Biochemist: The target is a site-specific integrase from Paenibacillaceae, with this sequence: MTKRCIDDLIDSFTVYLEINRNYSKGTVENYNRTMVRLASWLKETRNITYIEDITANDLQLFLGTLKHPKHTTNTNKRHPKLGTVFAATTRARIISSIKQFFKWAVKQQYLRYDVSQL

The starting nanobody, numbered sequentially along its chain, is: QVQLQESGGGLVQAGGSLRVSCAASGRTFSNLAMAWFRQAPGKEREFLAAMRRFGATHYGDSVRGRFTISRDYAKNSVDLQLDGLRPEDTAVYYCAAMYFFFSGSPEESVDYWGQGTQVTVSS

Folding the sequences together gives this model.
Amino acid sequence: MTKRCIDDLIDSFTVYLEINRNYSKGTVENYNRTMVRLASWLKETRNITYIEDITANDLQLFLGTLKHPKHTTNTNKRHPKLGTVFAATTRARIISSIKQFFKWAVKQQYLRYDVSQL
Amino acid sequence: QVQLQESGGGLVQAGGSLRVSCAASGRTFSNLAMAWFRQAPGKEREFLAAMRRFGATHYGDSVRGRFTISRDYAKNSVDLQLDGLRPEDTAVYYCAAMYFFFSGSPEESVDYWGQGTQVTVSS
């Protein structure tokens, strides 16, 4: 009935990781950055702000944006375009972070099923 | 750039209350975690309270339910309510902003500092 804002849940998830899981600052910050990036993309591109409105297709579309850099030069970048192997490991960490968020949200009963498992 | 403006400091009698406020510049206010610190003469800066980007709060051990961080949506500010003030609460109170708040190292997380506002508690 009451829809839950993705933003509010990101704060709650961040506290959970820091306090209940006792993760390091860098680890918690990386999770938080990933979830903020997803939330911003969902709001701006899909017009989604409630966790219940996220579909598996939305998540797959977001992950697709990580494989296809926009038309920009790679000058001054630390991660050259040949870094497909590097991008793959980064993408895996992003996927894992998103899955952990949805698993946590289901455990907290904010969602009935985990859309990230599809 | 982010600019922080504190207000509400002053002189108050022991046992009294005071509200200090912090406004961040521009529309980026909602993108920042906000925090309050204080520094008494000759002491290290002390973390008091933080509000994460989306509203979750965290308090330092020293305030123990006497201080309350809140957002004033009408003024677009983050406030610290200081209750049960004692002379040892006399300090400069600093507003801080950061892109990511981590409670294990709150001062190391700060990206922007305010100028500070003096709170003096007389006996």

Structural biologist: All the structures here are computer models, and their effects on binding are predicted from the modelled interfaces rather than measured.

Biochemist: What does Arg52Lys, in the nanobody's CDR2, do to the starting design?

Structural biologist: It is predicted to bind much more weakly. Arg52 lies against the target's Asp11 and Val15 and forms a salt bridge with its Glu18. With lysine, no reliable binding arrangement emerges. The charge is unchanged, so arginine's reach or its broad guanidinium group probably matters. The starting design remains the reference, our best so far.

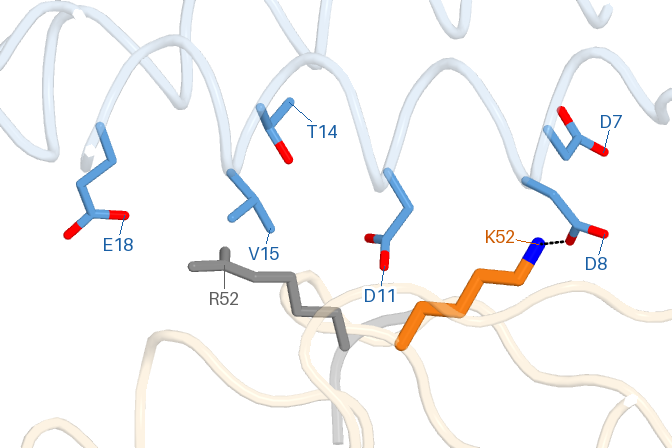
Arg52Lys near the target's Asp11, Val15 and Glu18, with the old side chain gray, the new one orange and target residues blue. Here and below, any dashes link polar atoms that lie close in one sampled model; the text counts only contacts that most of the models share.

Biochemist: And Gly104Arg, in CDR3?

Structural biologist: That variant is predicted to bind more tightly and becomes the reference. Glycine only grazes the target's Glu18. Arginine hydrogen-bonds to the target backbone at Glu18 and Tyr23, and both packs against and hydrogen-bonds to Asn22. Having a side chain here may engage a surface that glycine leaves unused, where a target helix gives way to a loop.

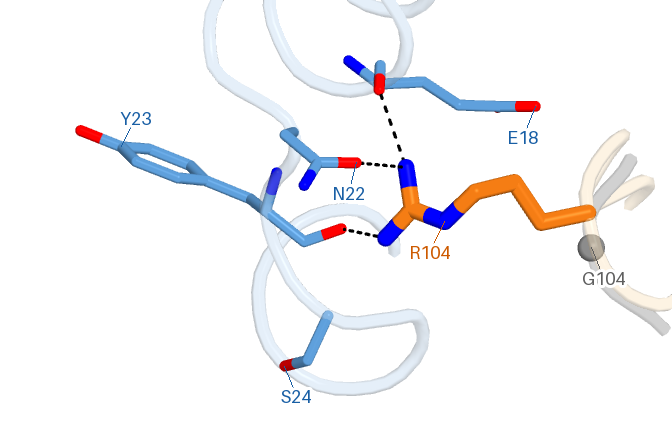
Gly104Arg beside the target's Glu18, Asn22 and Tyr23.

Biochemist: How does Ala56Met, in CDR2, compare with that reference?

Structural biologist: Tighter binding is predicted, so Met56 is carried forward with Arg104. Methionine keeps alanine's backbone hydrogen bond and packing with the target's Asp11, and extends to Ser12 and Val15. Its flexible, nonpolar chain plausibly covers more of that helix. There are trade-offs in the binder: Arg104 gains a backbone hydrogen bond to Glu18, but Arg52 leaves Val15, and Phe54 and Gly55 lose their backbone hydrogen bonds to Asp11.

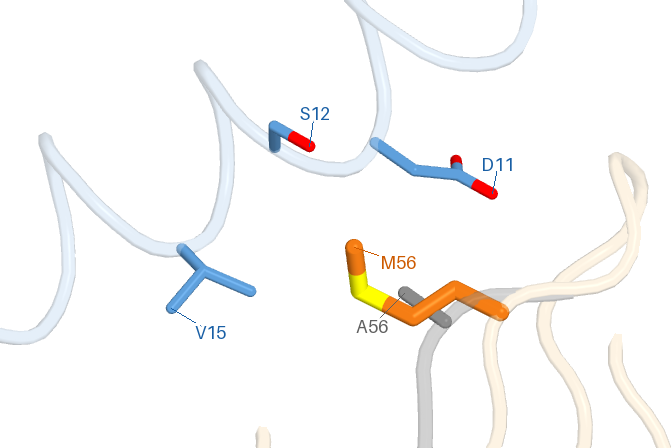
Ala56Met with the target's Asp11, Ser12 and Val15.

Biochemist: What about Ser109Tyr, in CDR3?

Structural biologist: Predicted binding is about the same, and the edit is not kept. Serine scarcely reaches the target's Lys25, whereas tyrosine rests against it. Meanwhile, the binder's Arg104 loses its backbone hydrogen bond to Glu18. The added packing may be offset by that loss.

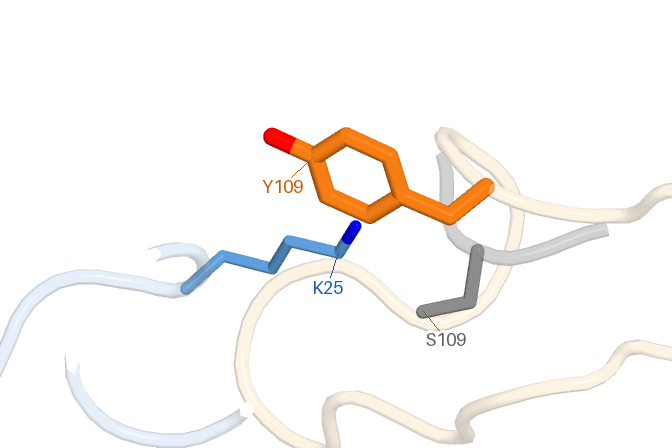
Ser109Tyr next to the target's Lys25.

Biochemist: What happens with Phe102Lys, also in CDR3?

Structural biologist: The model predicts far weaker binding, so Phe102 stays. Its ring lies against the target's Glu18, Ser24, Lys25 and Val28. With lysine, the nanobody docks differently, and this residue only brushes Asp8. A flexible, charged chain is probably a poor substitute for a broad nonpolar face, especially beside the target's positive Lys25.

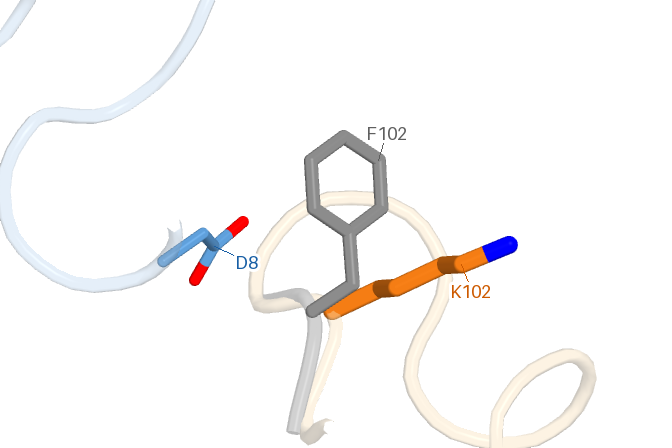
Phe102Lys near the target's Asp8, with the old binder laid onto the new pose.

Biochemist: Back in CDR2, how does Arg52Gly fare?

Structural biologist: It is expected to bind much more weakly than the reference. Arginine's packing on the target's Asp11 and salt bridge with Glu18 disappear, and glycine makes no consistent contact. The binder's Phe54 also leaves Ile10 and Val36, and Met56 loses its backbone hydrogen bond to Asp11. Arg104 picks up a salt bridge with Glu18, apparently without compensating. I infer that Arg52, which we retain, helps seat its neighbors.

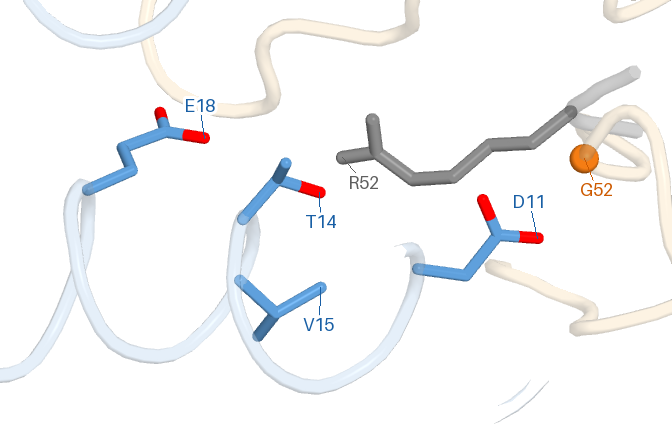
Arg52Gly facing the target's Asp11, Thr14, Val15 and Glu18.

Biochemist: What is the result of Phe100Glu, in CDR3?

Structural biologist: This one is predicted to bind far more weakly and is dropped. Phe100 packs against the target's Thr14, Val28, Glu29 and Asn32, bridging helical surfaces. The glutamate variant adopts another pose, with residue 100 against Ser12. Losing the ring likely removes an anchor, and a negative charge would be unwelcome near Glu29.

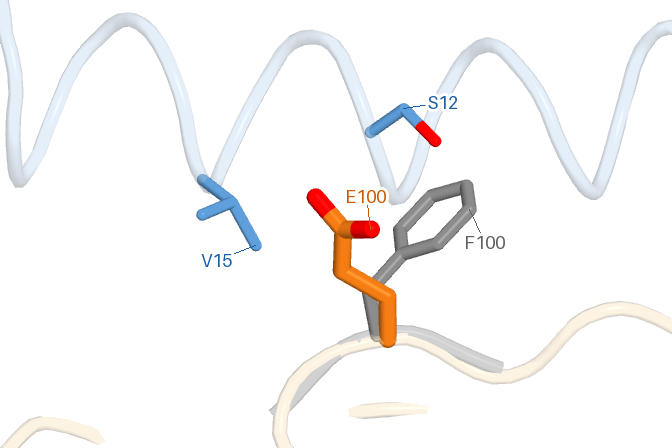
Phe100Glu near the target's Ser12 and Val15, with the old binder laid onto the new pose.

Biochemist: And Phe100Tyr?

Structural biologist: Much weaker binding is predicted here too. Tyrosine preserves phenylalanine's packing partners and adds hydrogen bonds to the target's Glu18 and the backbone of Thr14. However, the binder's Phe54 comes away from Ile10 and Val36, and Met56 loses its backbone hydrogen bond to Asp11. Accommodating the hydroxyl may shift CDR2 out of place, so new hydrogen bonds need not mean a better interface. The reference keeps phenylalanine.

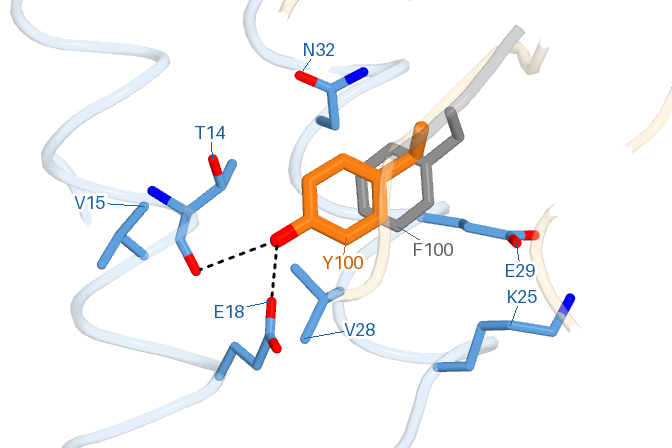
Phe100Tyr among the target's Thr14, Glu18, Val28, Glu29 and Asn32.

Biochemist: What does Phe54Leu do in CDR2?

Structural biologist: The variant is predicted to bind more weakly, and we leave it behind. Phenylalanine spans the target's Asp7, Ile10, Asp11 and Val36, while leucine holds on to Asp7 alone. The binder also loses the Arg52 salt bridge with Glu18 and the Met56 backbone hydrogen bond to Asp11. Leucine is hydrophobic, but seems too small or wrongly shaped to reach the nonpolar Ile10 and Val36.

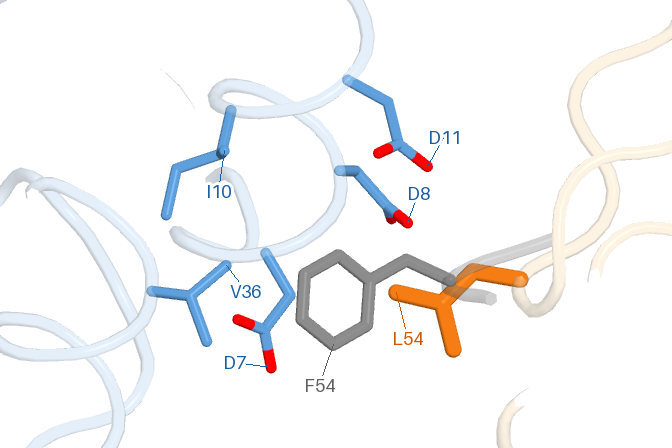
Phe54Leu with the target's Asp7, Ile10, Asp11 and Val36.

Biochemist: How about Phe100Asn?

Structural biologist: Relative to the reference, it is predicted to bind more weakly, so it is set aside. The nanobody takes a different pose, in which asparagine touches and hydrogen-bonds to the target's Ser12 instead of occupying the ring's site around Thr14 and Val28. Asparagine is neutral, which suggests that this position is sensitive to shape and polarity even without a charge.

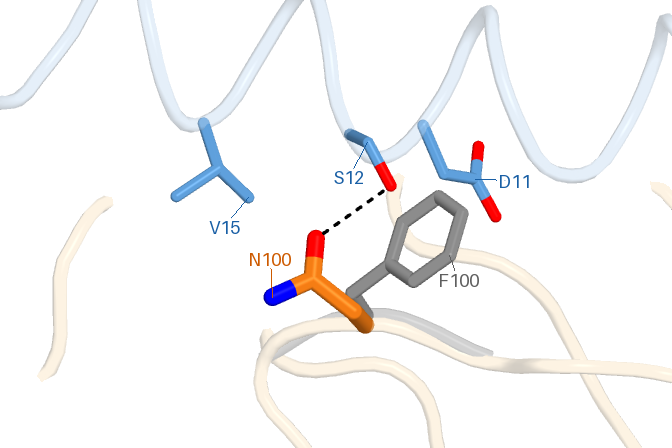
Phe100Asn near the target's Asp11, Ser12 and Val15, with the old binder laid onto the new pose.

Biochemist: What does Arg52Lys do now that Met56 and Arg104 are present?

Structural biologist: Again, it is predicted to bind much more weakly, and Arg52 stays. Lysine keeps the packing on the target's Asp11, but hydrogen-bonds to Thr14 instead of forming the salt bridge with Glu18. The binder's Arg104 pairs with Glu18, while Phe54 loses Ile10 and Phe100 loses Thr14. Positive charge alone appears insufficient to hold the surrounding rings in place.

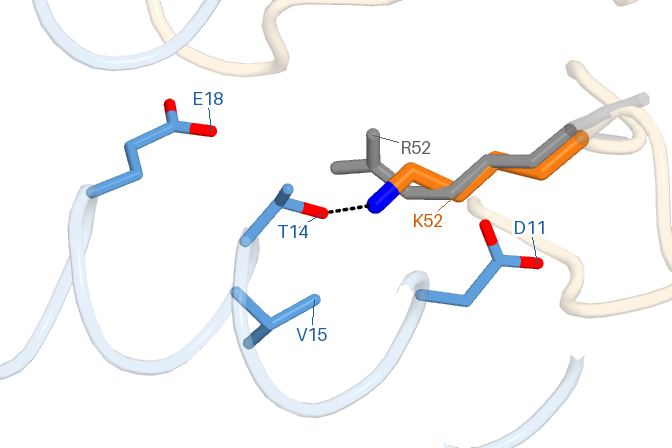
Arg52Lys beside the target's Asp11, Thr14 and Glu18.

Biochemist: And Gly55Ser, in CDR2?

Structural biologist: The prediction is weaker binding, so glycine is retained. Both residues merely skim the target's Asp11, and farther away the binder's Arg104 loses its backbone hydrogen bond to Glu18. The local contacts don't explain the result. Glycine may permit a loop shape that serine disfavors, but that is conjecture.

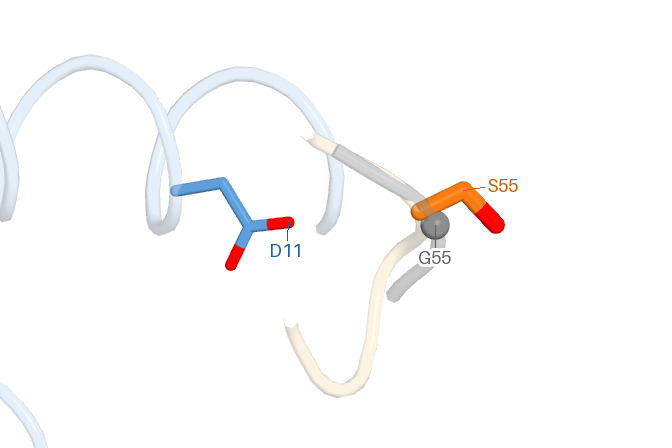
Gly55Ser next to the target's Asp11.

Biochemist: What comes of Phe100Ser?

Structural biologist: It is predicted to bind far more weakly and is not adopted. Serine still contacts the target's Glu29, but gives up Thr14, Val28 and Asn32. The binder's Phe54 and Gly55 regain their backbone hydrogen bonds to Asp11, which apparently cannot make up for the space the ring leaves empty.

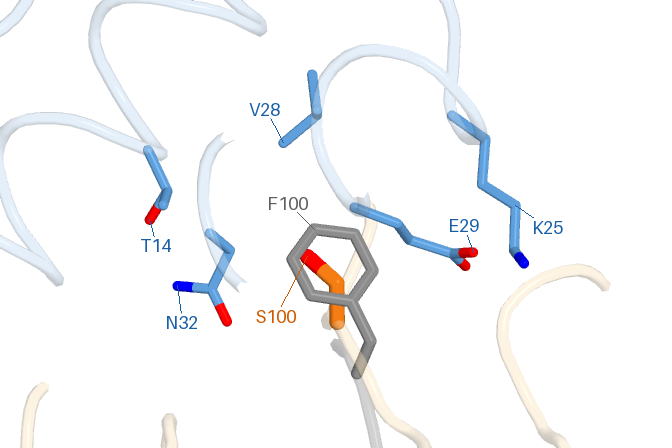
Phe100Ser with the target's Thr14, Val28, Glu29 and Asn32.

Biochemist: And with Phe100Asp?

Structural biologist: Binding is expected to be much weaker, leaving the reference unchanged. The model finds no trustworthy placement, so I can't assign aspartate any contacts. Presumably a short, charged side chain cannot replace the ring's packing against the target's Thr14 and Val28, and Glu29 may repel it.

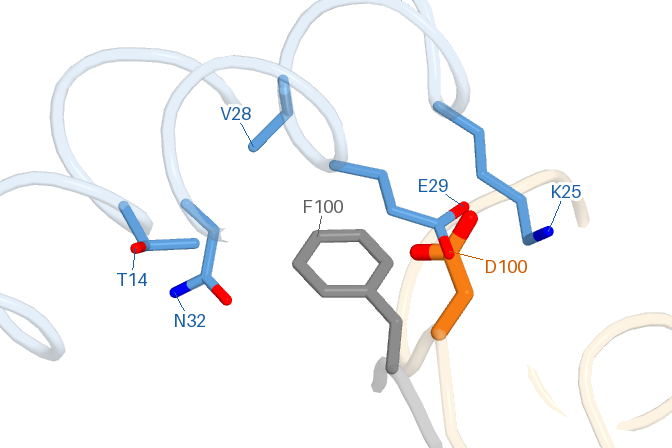
Phe100Asp near the target's Thr14, Val28, Glu29 and Asn32, with the variant laid onto the earlier design's pose.

Biochemist: What does Arg104Ile do in CDR3?

Structural biologist: This variant is predicted to bind more tightly, making Met56 with Ile104 the new reference. Arginine's hydrogen bonds to the target's Glu18, Asn22 and Tyr23 go, as does its packing, and isoleucine only lightly touches Glu18 and Ile19. Elsewhere, the binder's Glu108 now packs against Lys25, while Phe102 loses Val28. These contacts don't readily explain the gain. Both arginine and isoleucine may shape the loop better than flexible glycine, with isoleucine perhaps also avoiding the cost of stripping water from a charged group.

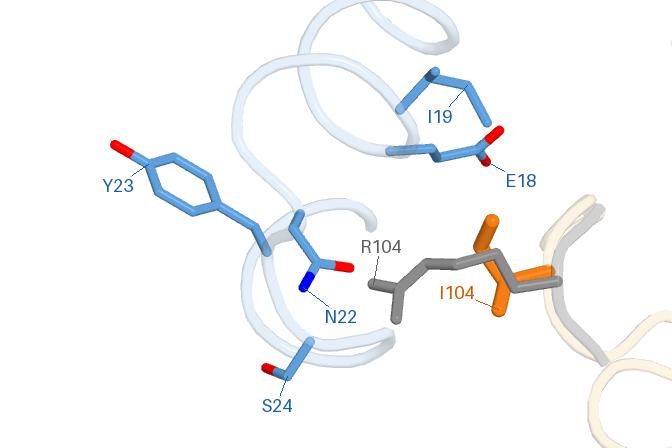
Arg104Ile beside the target's Glu18, Ile19, Asn22 and Tyr23.

Biochemist: How does Phe100Pro compare with this reference?

Structural biologist: It is predicted to bind much more weakly and is discarded. Where phenylalanine lies against the target's Thr14, Val28, Glu29 and Asn32, proline yields no dependable model of the complex. Although nonpolar, it lacks the aromatic ring's reach, and its constrained backbone could distort CDR3.

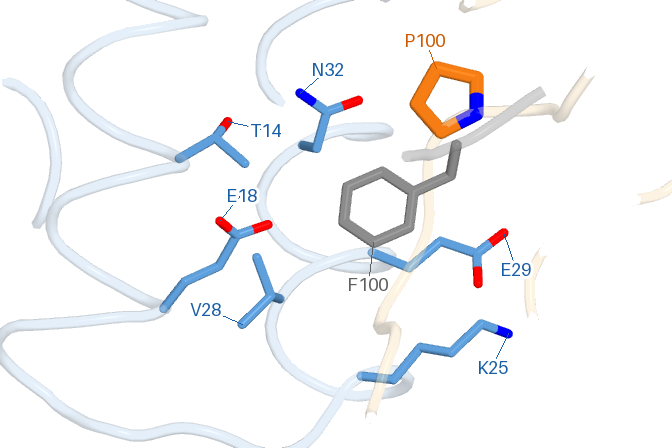
Phe100Pro near the target's Thr14, Val28, Glu29 and Asn32, with the variant laid onto the earlier design's pose.

Biochemist: What about Ser109Tyr with Ile104 in place?

Structural biologist: In this setting it is predicted to bind more weakly, so serine stays. Tyrosine again turns a glancing contact with the target's Lys25 into packing. The binder's Phe100 also gains contact with Lys25, but Glu108 loses it. Tyrosine may displace a well-suited, oppositely charged partner. In both backgrounds, its new contact comes with the loss of another.

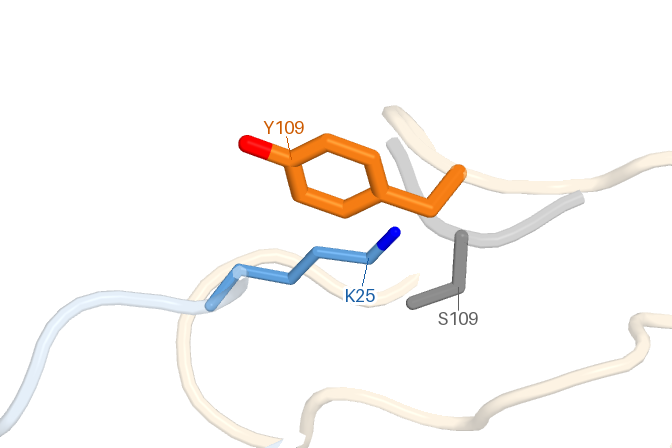
Ser109Tyr with the target's Lys25.

Biochemist: Which design comes out best overall?

Structural biologist: The one carrying Ala56Met and Gly104Ile, the latter reached by way of arginine. It is predicted to bind much more tightly than the starting nanobody, and its interface is modelled with confidence.

Its sequence is: QVQLQESGGGLVQAGGSLRVSCAASGRTFSNLAMAWFRQAPGKEREFLAAMRRFGMTHYGDSVRGRFTISRDYAKNSVDLQLDGLRPEDTAVYYCAAMYFFFSISPEESVDYWGQGTQVTVSS

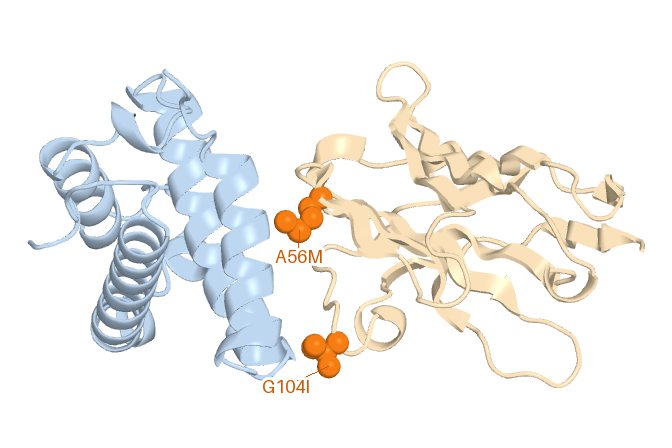
The whole final complex, with the target pale blue, the binder pale orange and the side chains changed by Ala56Met and Gly104Ile as orange spheres.

Biochemist: So what does this target want from a binder?

Structural biologist: The predictions favor phenylalanine rings on a largely helical surface: the binder's Phe54 against the target's Asp7, Ile10, Asp11 and Val36, Phe100 against Thr14, Val28, Glu29 and Asn32, and Phe102 against Glu18, Ser24 and Lys25. The target's Glu18 is the polar focus, taking a salt bridge from the binder's Arg52 and hydrogen bonds from Ser103, although Ser103 is never varied.

Around that core, they favor the long, nonpolar Met56 over the target's Asp11, Ser12 and Val15, glycine at binder position 55, and isoleucine at 104, whose benefit may be indirect. A small residue at 109 appears to leave room for the binder's Glu108 against the target's Lys25.

They argue against replacing Arg52 even with lysine, shrinking Phe54, putting a charge in place of Phe100 or Phe102, or adding even a hydroxyl to Phe100. An extra contact is worth judging by what it displaces elsewhere.